Shaping a minibinder for a bacterial HPr domain

How does a small protein cover an oily patch of methionine, isoleucine and leucine while accommodating the charged side chains and polar backbone around it? That is the problem posed by this site on a bacterial HPr domain-containing protein. Every structure and outcome here is computed, and none is measured.

The target sequence is: MMEREVVVKGDAGVHARPAMMIVKEAMKYSCDVKLIKDDVEADCKSIMSVLGLAIIAGTRLIVRASGDDEAKAVSSIVSMIESNFKPDEKSAEKN

The starting binder, 88 residues long, is: DEEQMRRLFRRVRYMGRSDPAKLRIFLRVVGEQTAYFLRRVAALRRAGRASPEAVRELLEEMMDDLEEVVELMERDHRRAMRRARAAA

The binder meets the target with its second and third helices. Helix 2 lies against the target's Ala16, Met48, Leu51 and Ala54, while helix 3 spans the stretches from Arg17 to Met27 and from Lys45 to Met48. Each step alters the best design so far, called the incumbent, and its changes carry forward only if the result is better.

What happens on changing aspartate 76 to asparagine, in helix 3? Computed binding goes down. The aspartate hydrogen-bonds to the target's Ser46 and the backbone of Ile47 and Met48. Asparagine bonds to the backbone of Lys45 and Ile47, giving up the bonds to Ser46 and Met48. A charged carboxylate probably suits this cluster of hydrogen-bond donors better than a neutral amide.

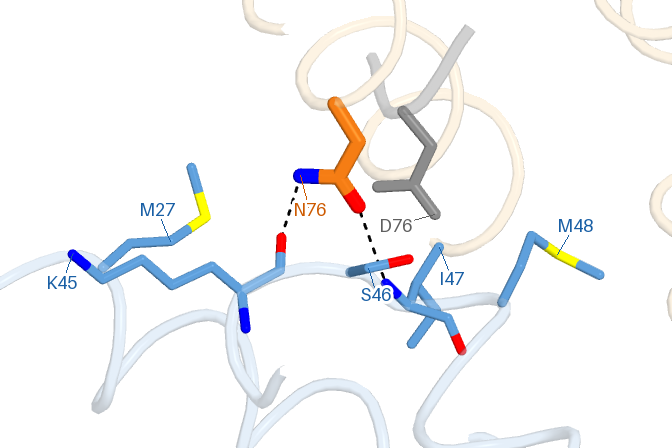
Aspartate 76 to asparagine, with the old side chain gray, the new one orange, and the target's Met27 and Lys45 through Met48 blue. In every panel, a dashed line is a polar contact in that particular model; a bond that most other predictions lack is treated as absent in the text.

How does arginine 28 to tyrosine fare, in helix 2? Predicted binding is weaker. Arginine hydrogen-bonds to the backbone of the target's Leu51 and rests against Ala54, whereas tyrosine finds no lasting partner. The binder's Arg40 also comes near the target's Arg17, where like charges may add a penalty.

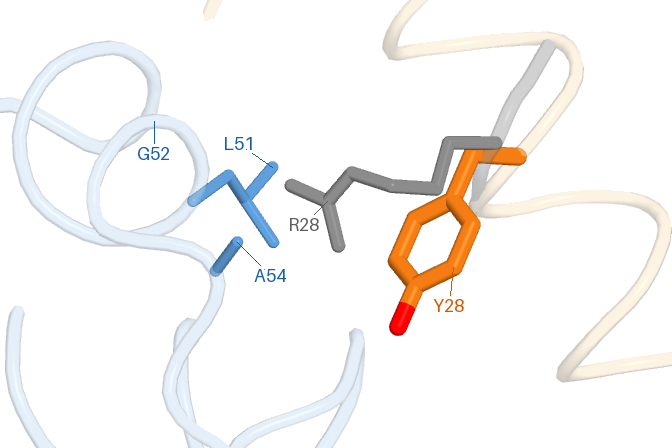
Arginine 28 to tyrosine, beside the target's Leu51, Gly52 and Ala54.

What follows from combining arginine 28 to leucine, leucine 72 to arginine and aspartate 76 to alanine? The design is far less likely to bind, by the model, which cannot place it reliably on the target. Hydrogen-bonding side chains disappear at 28 and 76, and a charge replaces the leucine that lies against the target's Met20 and Ile47. Any of these could contribute.

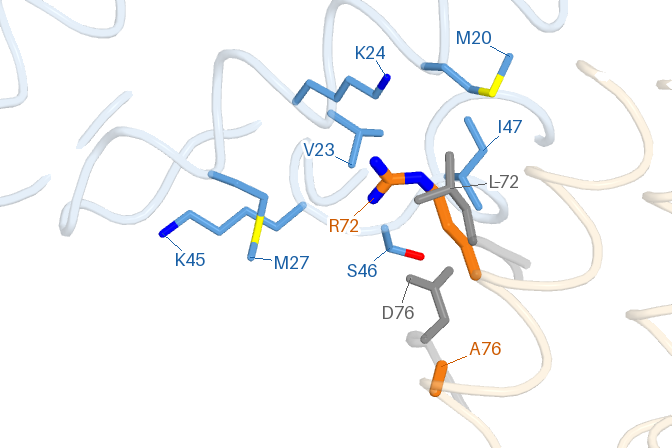
Aspartate 76 to alanine and leucine 72 to arginine, with target residues including Met20, Ser46 and Ile47.

And what of arginine 28 to phenylalanine with aspartate 76 to alanine? Computed binding drops sharply, leaving no trustworthy arrangement of the complex. Neither new side chain can supply the former hydrogen bonds. The loss occurs with the binder's Leu72 intact, but cannot be divided between the two changes.

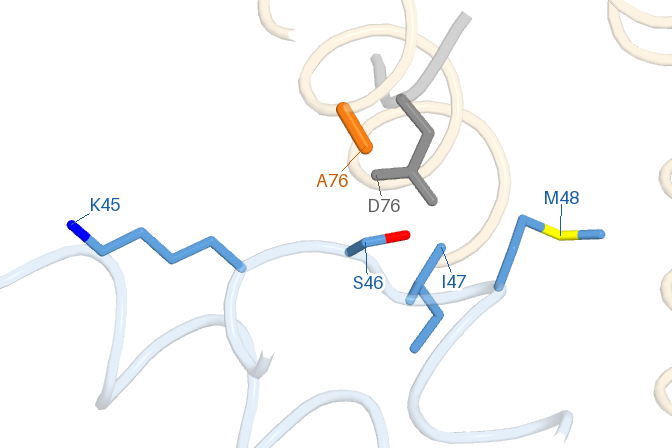
Aspartate 76 to alanine, near the target's Lys45 through Met48.

What does valine 69 to leucine do, in helix 3? Predicted binding is about the same, so valine stays. The longer side chain trades the target's Ala16 and Met20 for Ile47, plausibly an even exchange of hydrophobic contact.

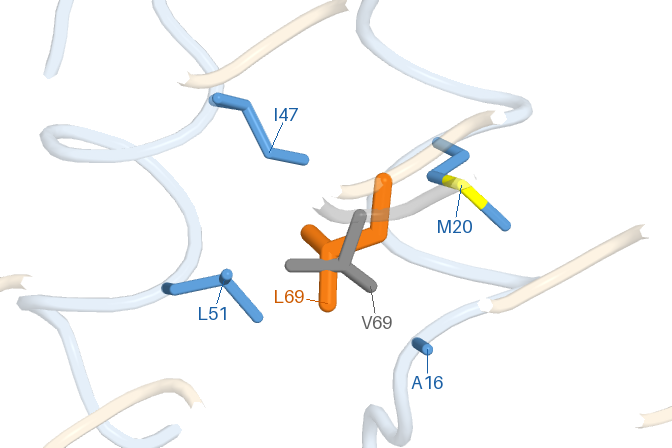
Valine 69 to leucine, among the target's Ala16, Met20, Ile47 and Leu51.

How about alanine 21 to phenylalanine, in helix 2? The modelled interaction is essentially unchanged, and the incumbent stands. Alanine only grazes the target's Met48, while the ring settles against it. Added contact does not always bring a predicted gain.

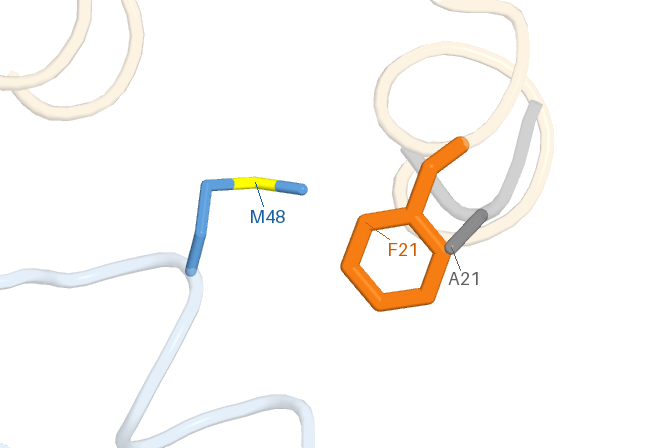
Alanine 21 to phenylalanine, next to the target's Met48.

What comes of aspartate 65 to tryptophan, in helix 3? The modelled interaction gets weaker. Aspartate forms a salt bridge with the target's Arg17 and touches Met20. Tryptophan covers Ala16, Arg17 and Met20 but cannot pair charges, and the binder's Arg28 and Gln33 lose packing contacts. The large ring apparently fails to repay these losses.

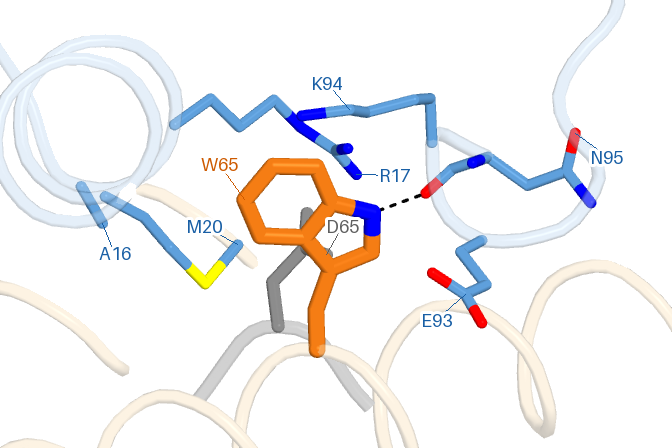
Aspartate 65 to tryptophan, with target residues including Ala16, Arg17 and Met20.

What if tyrosine 36 to glutamate accompanies aspartate 76 to glutamate? Computed binding holds roughly level, and neither change is kept. Position 36, in helix 2, has no steady partner either way. Glu76 preserves the hydrogen bonds to the target's Ser46, Ile47 and Met48, suggesting that a longer carboxylate can serve in this setting.

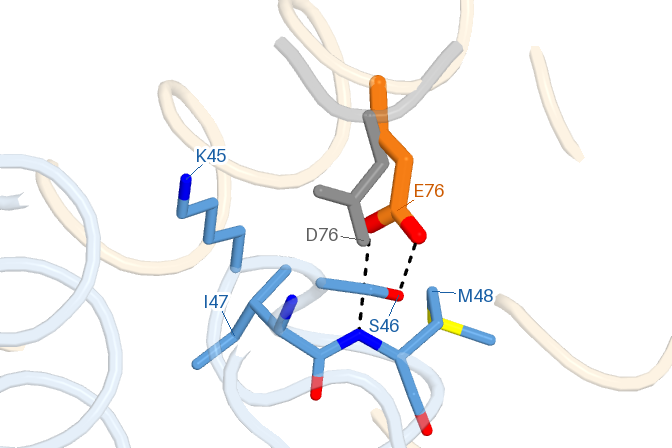
Aspartate 76 to glutamate, beside the target's Lys45 through Met48.

How does the binder respond to lysine 22 to tyrosine, tyrosine 36 to arginine and arginine 75 to tyrosine? Predicted binding is stronger, and this design becomes the incumbent. Tyr22 and Tyr75 take over contacts with the target's Met48 and Met27 respectively, while Arg36 just brushes its His15. The binder's Arg79 also gains a salt bridge to the target's Asp43. Aromatic rings often sit well against methionine, a plausible explanation, although no single change can take the credit.

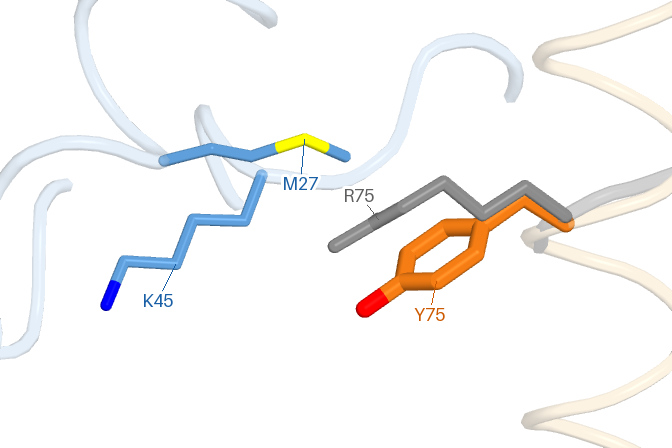
Arginine 75 to tyrosine, with the target's Met27 and Lys45.

What is the effect of tyrosine 22 to phenylalanine together with arginine 79 to leucine? Computed binding goes up, and both changes carry forward. Phe22 stays against the target's Met48, and the binder's Arg28 regains a contact with the target's Ala54 that lapses in the previous step. Leu79, in helix 3, gives up arginine's links to the target's Asp43 and Lys45 without replacing them. Those links seem dispensable, but the contacts do not readily explain the gain.

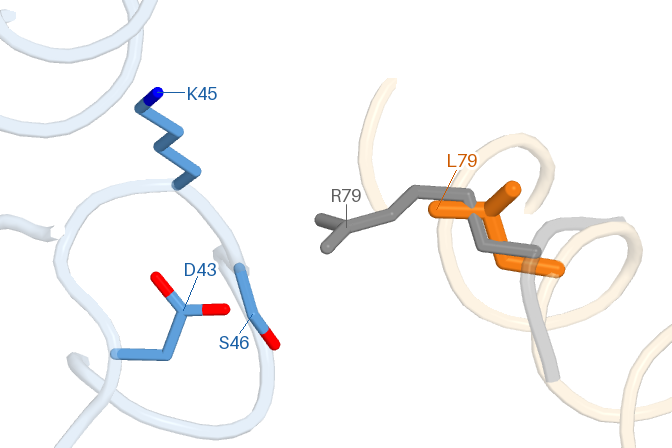
Arginine 79 to leucine, with the target's Asp43, Lys45 and Ser46.

Where does glutamate 68 to phenylalanine, paired with aspartate 76 to glutamate, lead? The modelled interaction gets much weaker. Phe68, in helix 3, still touches the target's Met20 and Lys24 but loses the salt bridge to that lysine. Glu76 keeps its hydrogen bonds, while the binder's Met73 parts from the target's Ile47. Since an earlier design tolerates Glu76, suspicion falls on the lost charge pair, though this step does not isolate it.

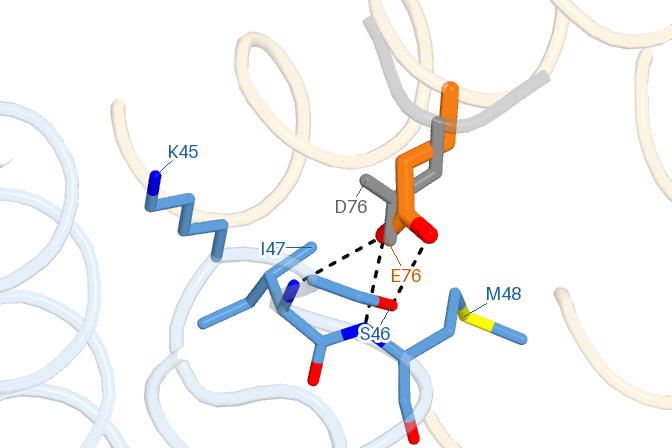
Aspartate 76 to glutamate, near the target's Lys45 through Met48.

What about glutamine 33 to glutamate, in helix 2? The design is more likely to bind, by the model, and becomes the incumbent. Glutamate keeps the contact with the target's Ala16 and adds a hydrogen bond to its backbone. The two side chains have nearly the same shape, so the gain probably reflects a charged group accepting a bond from the backbone NH.

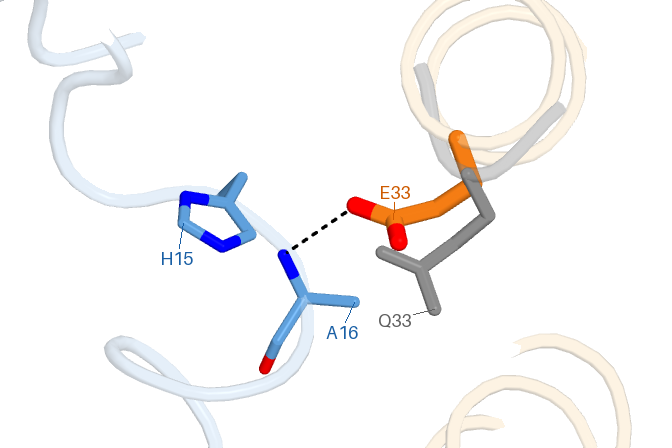
Glutamine 33 to glutamate, beside the target's His15 and Ala16.

What results from phenylalanine 37 to tyrosine plus alanine 87 to arginine? Predicted binding hardly moves, so neither is retained. These positions, in helices 2 and 3, make no persistent contact before or after. The salt bridge from the binder's Asp65 to the target's Arg17 disappears without evident cost, a reason not to overrate that pair.

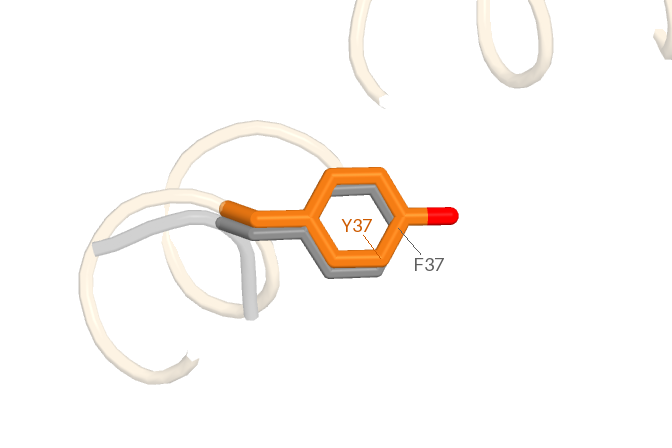
Phenylalanine 37 to tyrosine, with no target residue near enough to draw.

How does phenylalanine 22 to methionine turn out? Computed binding goes down. Both side chains touch the target's Met48, so the partner alone does not explain the difference. A flat, rigid ring may offer it a better surface than a flexible chain does.

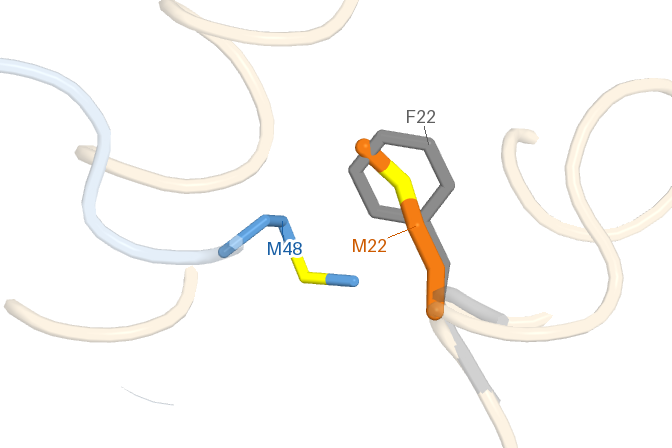
Phenylalanine 22 to methionine, next to the target's Met48.

What happens with phenylalanine 22 to aspartate, valine 29 to glutamate and glutamate 68 to tyrosine? Predicted binding is far weaker. Asp22 puts a charge against the target's Met48, and Tyr68 loses the salt bridge to its Lys24. Glu29, in helix 2, hydrogen-bonds to the target's His15 and Ala16 backbone, but the binder's Glu33 loses its own bond to Ala16. The new bonds seem unable to offset the combined costs.

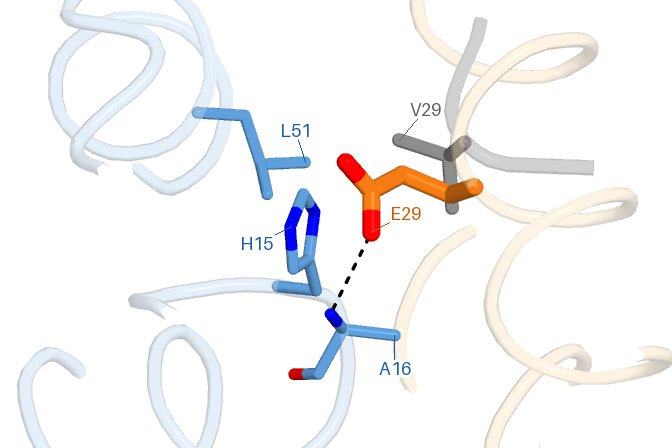
Valine 29 to glutamate, among the target's His15, Ala16 and Leu51.

What does aspartate 76 to leucine do on its own? Computed binding falls steeply, and the binder's placement becomes uncertain. Leucine is similar in size but cannot hydrogen-bond to the target's Ser46 or the adjoining backbone, which suggests that polar chemistry matters more here than filling space.

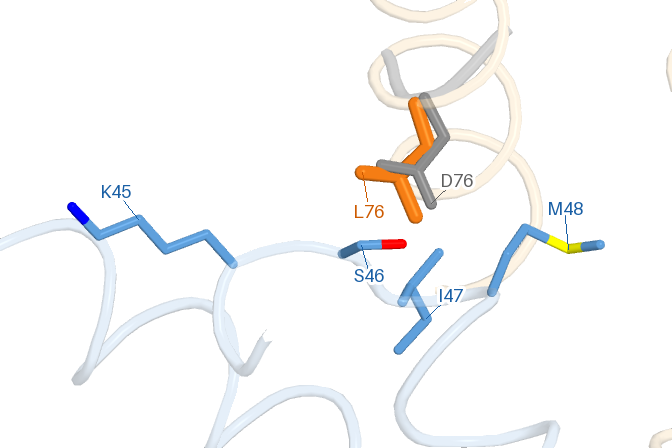
Aspartate 76 to leucine, overlaid on the incumbent's pose beside the target's Lys45 through Met48.

How do arginine 28 to valine, aspartate 65 to serine and aspartate 76 to tyrosine act together? By the model, the design is much less likely to bind, and no dependable complex emerges. The changes remove side chains that engage the target's Leu51, Arg17 and Ser46 region. Losing Asp76 may be enough, though its share is not separable here.

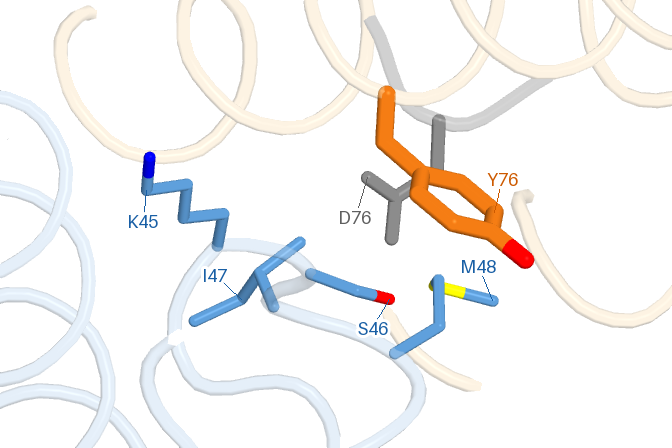
Aspartate 76 to tyrosine, with the target's Lys45 through Met48.

The best design overall is the incumbent produced by glutamine 33 to glutamate: DEEQMRRLFRRVRYMGRSDPAFLRIFLRVVGEETARFLRRVAALRRAGRASPEAVRELLEEMMDDLEEVVELMEYDHRLAMRRARAAA

It differs from the start in carrying Phe22, Glu33, Arg36, Tyr75 and Leu79. Its predicted binding is far stronger, and its interface is modelled with confidence. In this complex, the binder's Arg36 hydrogen-bonds to the target's His15, and its Glu61 joins Asp65 in pairing with the target's Arg17.

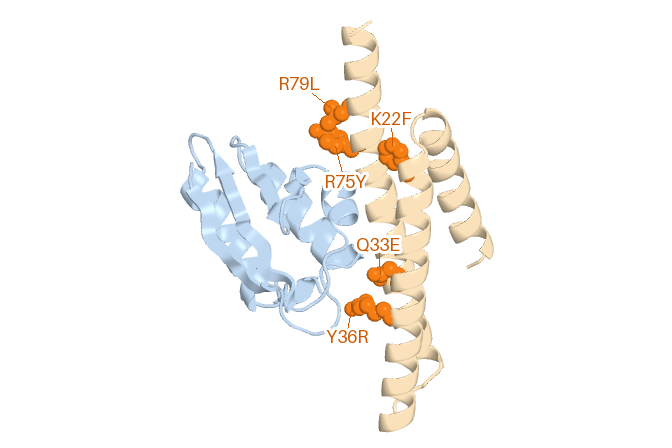
The whole final complex, with the target pale blue, the binder pale orange, and side chains that differ from the start as orange spheres.

For this target, the predictions favor a hydrophobic center bordered by well-placed polar groups. The binder's Ile25, Val29, Val69, Leu72 and Met73 cover the patch around the target's Met20, Ile47, Met48 and Leu51. An aromatic ring is preferred at binder position 22, while tyrosine at 75 has support only in combination. Around that center, the predictions favor a carboxylate at 76, most safely aspartate, for the target's Ser46 and adjoining backbone; glutamate at 33 for its Ala16 backbone; and arginine at 28 for its Leu51 backbone. With less certainty, they favor acids at 65 and 68, facing the target's Arg17 and Lys24. They disfavor exchanging these polar side chains for hydrophobic bulk, above all at 76, and, judging from combined changes, putting new charges into the oily center.